# A nanobody against a PTS EIIA type-4 domain

The surface covered by this nanobody had two parts: a loop rich in hydrophobic side chains, and an adjoining helix offering both polar and nonpolar groups. It belonged to a PTS EIIA type-4 domain-containing protein from Holdemania.

Target sequence: MFKIALASHGSLCRGMRETARLFTQDVSFIQIFPFYEENPESDAEAQLDAWIQDIHEEDVVVMLTDILWGSVNQKIMLKLQNRTNVHIVTGLNLPLLLEMITMEPQSVTPELISEKVKSCRDSIAFMREVTVEFQDGDE

Starting nanobody: EVQLVESGGGLVQPGGSLTLSCAASGFDFDLMVVAWYRQAPGKKRELVAYIMPKDFTDYMKSVKGRFTISRDNAKNSVYLQMNSLRAEDTAVYYCAAFRLLVPKFYWGQGTLVTVSS

Modelled complex:
């Protein structure tokens, strides 16, 4: 089964899943783990532990975290670093999420994940440096 | 140049204790995340424990309650107190340092811990 999870400081992951509804009809397969919330809806660590118990060897899992080397990223590494079917990627943003949710599960490899990450980094752009020729295509 | 030097490894009987030290030089230590990793023969290197710049800590499940990570910013050092040692804790232990959001990181050369009767 293809599983996607988002783990973040605060409600970032909650907003990312909600925003994804604007681009896809079904986000029910996107699990979220918001840590350090002031008024949490649930115990994020208990929910994460329960979700991990439901990961089977045949699953393809993508886990997205927010801050490289941050406490959430490190917690995910502590729990999942030895699972070869779990692909942990940090630097969660909307382009990255959208790239991950559109992958074919059978095609997921470390090489494909690396390519998607590189593409997502390139989508963070200073628009002054991006050349756009509006008049060439003007209708 | 950034350098990390581990010490404190050795041979210890099951149930015993060791304190590992990681001494750092050449960077702003108090801004770094520091972690201990270990690698047993034939196994991948695994994250054991970490400490954030502001002393928030966490541990892998199998060592929680037995191991304690701490830091002393005045001495640019991080420690791993290992109690109730078990045979499965036998590994080369490495400290690593990371600056948040920066991919570059630093390793020490490792210190061997052997837990044997």
């Amino acid at each position: 089964m293809f599983k996607i999870a988002l783990a973040s400081h605060g409600s970032l992951c909650r907003g990312m899943r909600e925003t994804a509804r604007l681009f896809t009809q079904d986000v029910s397969f996107i699990q979220i783990f918001p840590f350090y919330e002031e008024n949490p809806e649930s115990d994020a660590e208990a929910q994460l532990d329960a979700w991990i118990q439901d990961i089977h060897e045949e699953d393809v899992v993508v886990m997205l975290t927010d801050i490289l080397w941050g406490s959430v990223n490190q917690k995910i590494m502590l729990k999942l670093q030895n699972r070869t079917n779990v692909h942990i990627v940090t630097g969660l943003n909307l382009p990255l999420l959208l790239e991950m949710i559109t992958m074919e599960p059978q095609s997921v490899t470390p090489e494909l994940i690396s390519e998607k990450v590189k593409s997502c980094r390139d989508s963070i752009a200073f628009m002054r440096e991006v050349t756009v020729e509006f008049q060439d295509g003007d209708e | 140049e950034v350098q990390l030097v581990e010490s404190g490894g050795g041979l210890v009987q099951p149930g015993g204790s060791l304190t590992l030290s990681c001494a750092a030089s050449g960077f702003d230590f108090d801004l770094m995340v520091v972690a201990w990793y270990r690698q047993a023969p034939g196994k991948k290197r695994e994250l054991v424990a970490y400490i954030m710049p502001k002393d928030f800590t966490d541990y892998m499940k199998s060592v929680k309650g037995r191991f304690t990570i701490s830091r002393d910013n005045a001495k640019n050092s991080v420690y791993l107190q290992m109690n109730s040692l078990r045979a499965e804790d036998t590994a080369v232990y490495y400290c690593a340092a990371f600056r948040l959001l920066v991919p570059k990181f630093y390793w020490g050369q490792g210190t061997l811990v052997t837990v044997s009767s």

All structures and binding outcomes here were predicted computationally, and none was measured. Residues are numbered sequentially along each chain, without an antibody numbering scheme.

The binder's CDR3 lay against target loop residues I67, L68 and W69, while CDR2 covered the helix from S71 to L78. Framework residues E46 and L47 hydrogen-bonded to target N82 and Q81, respectively. Each variant was built from and compared with the template, meaning the best design so far.

## The aromatic contacts and their surroundings

P53D+F98L was predicted to bind worse. Binder P53 had made no steady target contact, whereas F98 had rested against target W69. Leucine may have covered that broad indole less well, but the variant had no reliable pose and the two effects could not be separated.

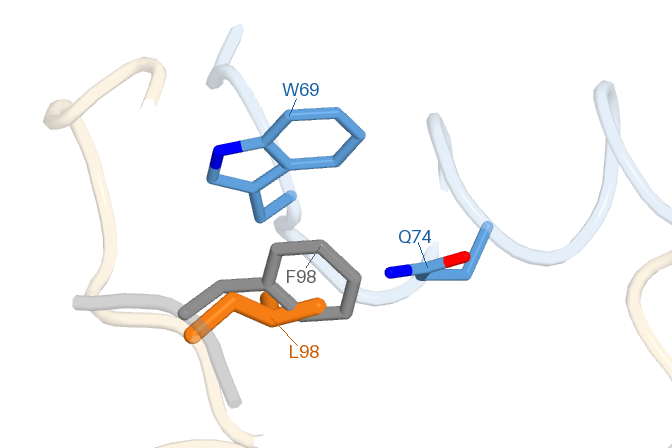
F98L is shown near target W69 and Q74, with the old side chain gray, the new one orange and target residues blue. Dashes in these pictures mark polar contacts in a single prediction; the text follows the consensus of the predictions, so the two can differ.

Y50N was predicted to be severely damaging. The tyrosine had hydrogen-bonded to the backbone of target S71 and lain against S71, Q74 and L78. Asparagine was probably too short to span this stretch of helix, and the variant could not be placed with confidence.

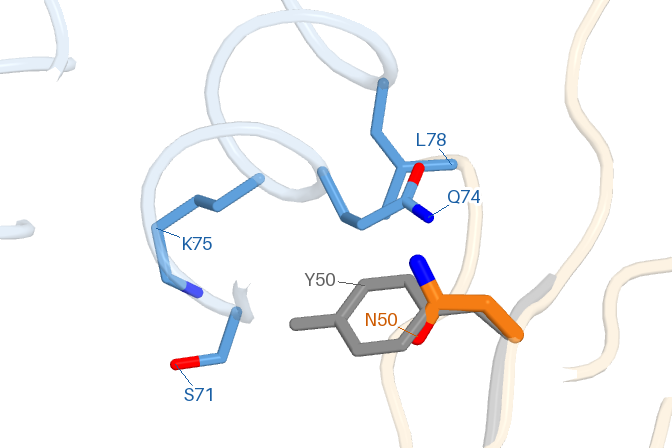
Y50N is overlaid on the template's pose beside target S71, Q74, K75 and L78.

F29I+P53D was predicted to bind better and became the template. Neither binder position touched the target steadily before or after, so the contacts did not explain the gain, and neither change could be credited alone.

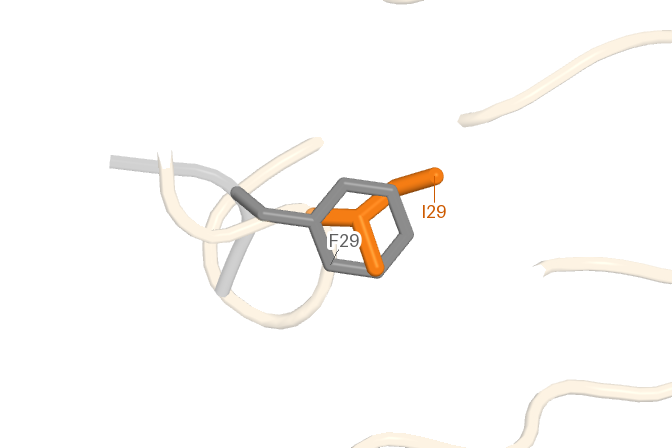
F29I is shown with no target residue close enough to draw.

For Y50H+L101F, predicted affinity was far lower. Binder F101 preserved leucine's packing against target I67 and its backbone hydrogen bond with L68. H50 still met target Q74, but lost L78 and the hydrogen bond to S71. Binder D58 also ceased to lie near the like-charged target E45. The lost tyrosine contacts made the smaller histidine the likelier cause.

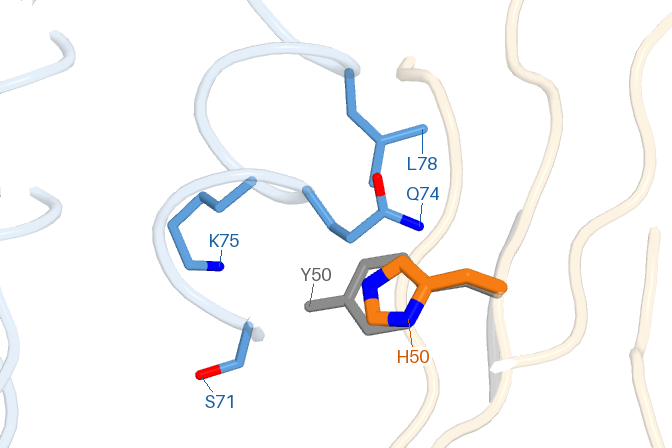
Y50H is shown with target S71, Q74, K75 and L78.

F98M was predicted to be beneficial and was carried forward. Methionine lay against target W69 as phenylalanine had, while binder M52 lost its contact with target G70. A flexible, polarizable sulfur-containing side chain may have fitted the indole better than a rigid ring.

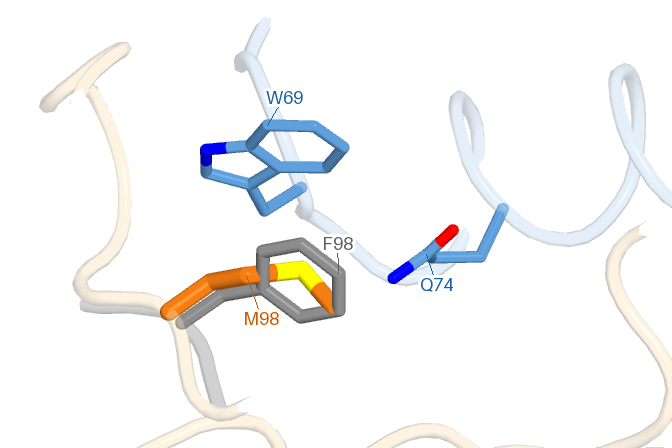
F98M is shown beside target W69 and Q74.

## CDR2 and CDR3 across the helix and loop

Y59I+V102L was predicted to bind far worse. Binder Y59 had only grazed target L78, and V102 had formed a backbone hydrogen bond with target W69. Leucine has the same backbone groups as valine, so any harm from it would presumably have involved bulk or loop shape. Without a dependable pose, the cause remained open.

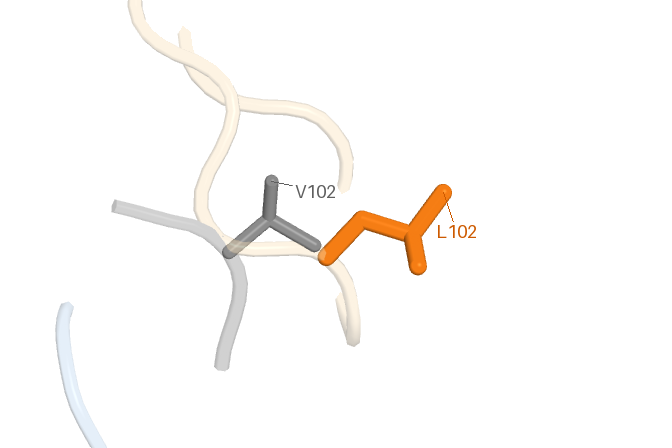
V102L is overlaid on the template's pose, with no target residue near enough to draw.

F56D+M98F was predicted to be strongly deleterious. It removed the binder ring that had rested on target S71 and restored the less favored phenylalanine beside target W69. Either could have contributed, and no trustworthy pose emerged to distinguish them.

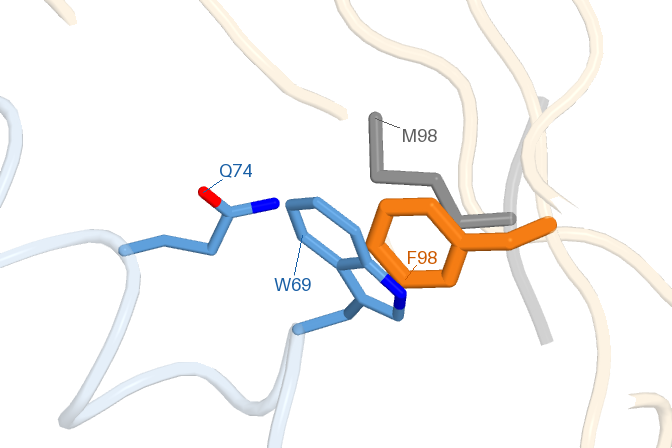
M98F is overlaid on the template's pose near target W69 and Q74.

## CDR3 around the target tryptophan

With F105E, predicted affinity was lower. Phenylalanine had packed against target W69, which glutamate only brushed. Binder M52 regained target G70, but L101 lost its packing against I67 and its backbone bond with L68, and V102 lost its bond to W69. The ring therefore seemed to help hold the rest of CDR3 against the target loop.

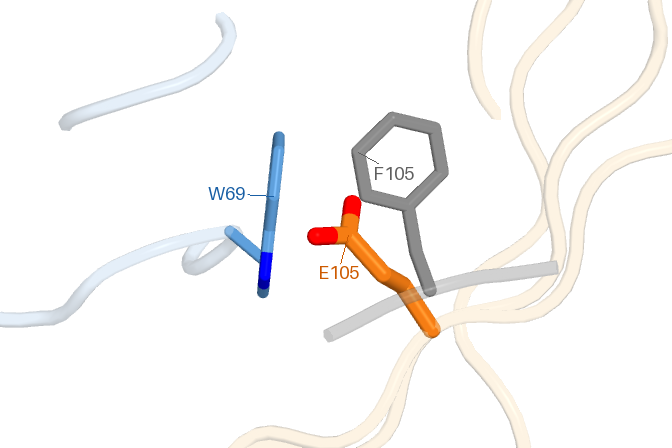
F105E is shown next to target W69.

R99D+F105E was also predicted to be harmful. Binder position 99 only skimmed target W69 with either charge. This time E105 did pack against W69, yet the same L101 and V102 contacts disappeared. Simply reaching the tryptophan was apparently not enough for glutamate to stand in for phenylalanine.

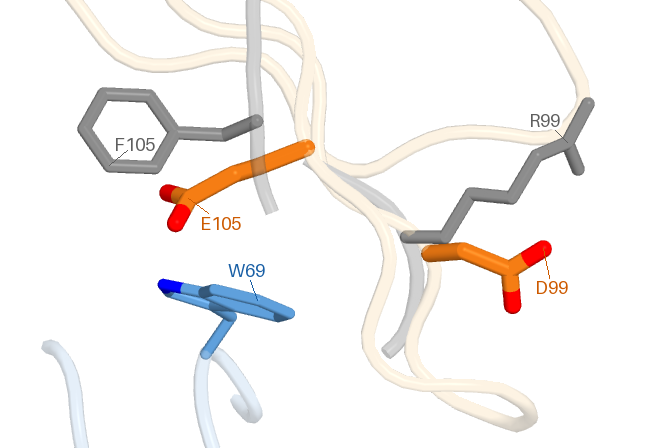
R99D and F105E are shown with target W69.

M52N+P103L was predicted to bind much worse. Binder M52 had lain against target S71, which the shorter asparagine hardly reached, and F56 lost its packing there too. P103 had rested on target L68, whereas L103 found no steady partner. Proline's rigidity may have shaped CDR3, but with contacts lost on both helix and loop, neither change could be singled out.

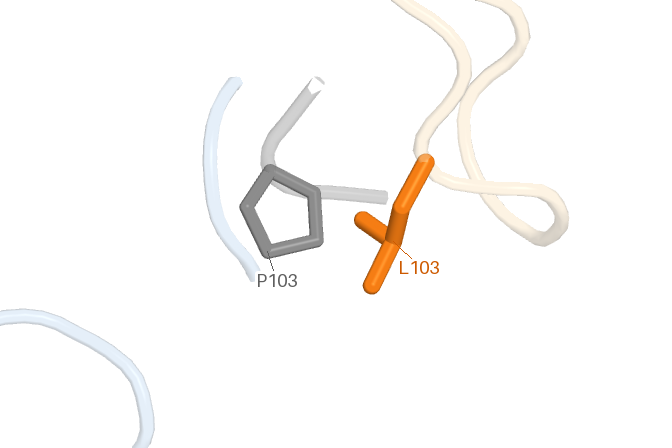
P103L is shown with the old binder overlaid on the new pose and no target residue close enough to draw.

L100V was predicted to be neutral, and the template kept leucine. Packing against target I67 and W69 gave way to glancing contacts along I67, L68, W69 and G70. This position apparently had some latitude for a smaller hydrophobic side chain.

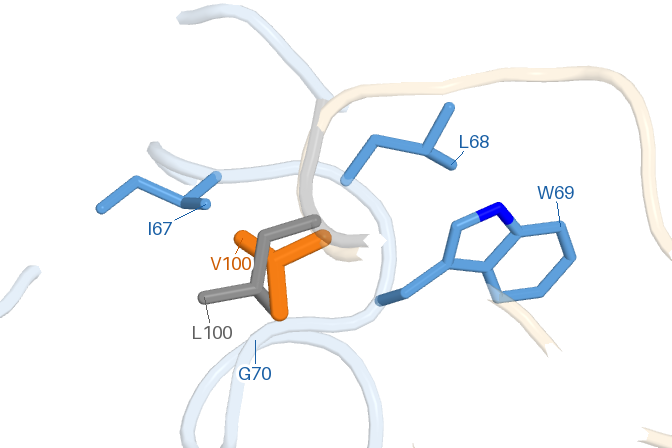
L100V is shown among target I67, L68, W69 and G70.

## The helix face and the edges of the interface

D58F+Y59V was predicted to be highly damaging. Binder D58 had formed a salt bridge with target K75 and packed against L78, which Y59 touched only lightly. Phenylalanine could not supply that charge pairing, a plausible cause, although the change was not isolated and the variant's pose was uncertain.

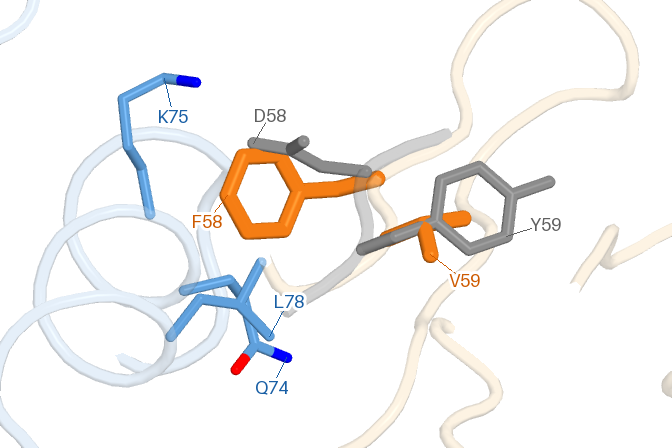
D58F and Y59V are overlaid on the template's pose near target Q74, K75 and L78.

For Y50E, predicted affinity was far lower. The change removed the ring that had covered target Q74 and L78, along with the hydroxyl available to the S71 backbone, and no reliable pose remained. Despite the nearby target K75, a carboxylate probably suited this partly nonpolar patch poorly, since shielding a charge from water is costly.

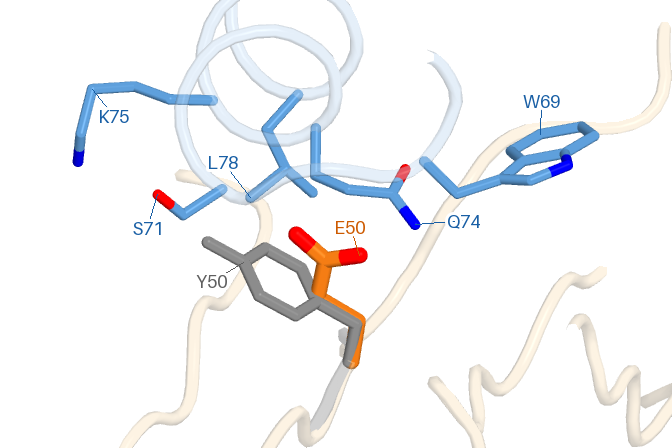
Y50E is overlaid on the template's pose with target W69, S71, Q74, K75 and L78.

M32F+F56D was predicted to be advantageous and became the template. Binder position 32 had no steady target contact in either form, and D56 traded packing on target S71 for light touches on Y36 and S71. Meanwhile binder Y50 gained packing against S71, and M52 against G70, suggesting that CDR2 had settled more closely. F56D had fared badly alongside M98F, so its partner change seemed to matter, and its own contribution remained unknown.

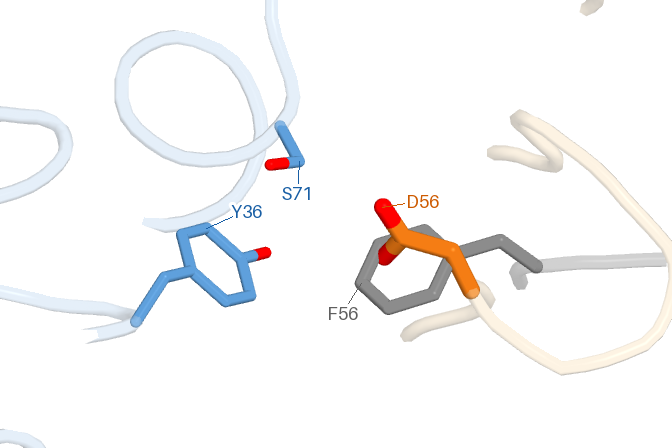
F56D is shown beside target Y36 and S71.

Y59R+R99Y was predicted to bind worse. Before and after, binder position 59 only grazed target L78, and position 99 only grazed target W69. The contacts offered no explanation for the decline.

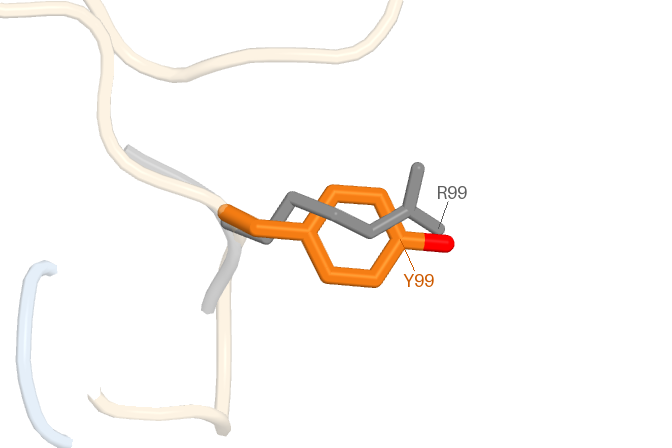
R99Y is shown with no target residue near enough to draw.

## The whole interface

The best design carried F29I+M32F+P53D+F56D+F98M. It was predicted to bind far better than the starting nanobody, with a confidently modelled interface.

Final sequence: EVQLVESGGGLVQPGGSLTLSCAASGFDIDLFVVAWYRQAPGKKRELVAYIMDKDDTDYMKSVKGRFTISRDNAKNSVYLQMNSLRAEDTAVYYCAAMRLLVPKFYWGQGTLVTVSS

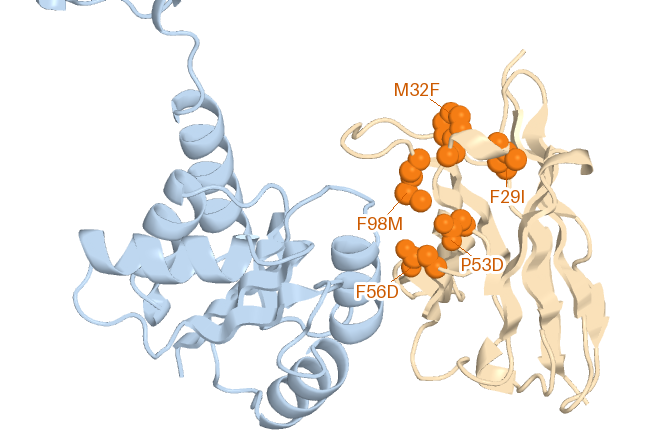
The final complex is shown with the target pale blue, the binder pale orange and side chains that differ from the start as orange spheres.

At the target loop, the predictions favored a hydrophobic CDR3. Binder M98, L100 and F105 gathered around target W69, with methionine preferred to phenylalanine at 98 and valine tolerated at 100. L101 and P103 covered target I67 and L68, while L101 and V102 supplied backbone hydrogen bonds.

Along the helix, they favored tyrosine at binder position 50 against target S71, Q74 and L78. Its packing persisted in the final model, although its earlier hydrogen bond was not evident there. Around it lay a methionine at 52 against target G70 and S71, and an acidic side chain at 58 paired with target K75. Framework E46 and L47 held the far end of the site but were never varied.

The clearest things to avoid, by these predictions, were a small polar or acidic residue at 50 and glutamate at 105. Replacing M52, D58, Y59, R99, V102 or P103 was also disfavored, though only in paired changes. The predicted gains came from refining the contact with target W69 and from changes at or beyond the rim, with the central packing left in place.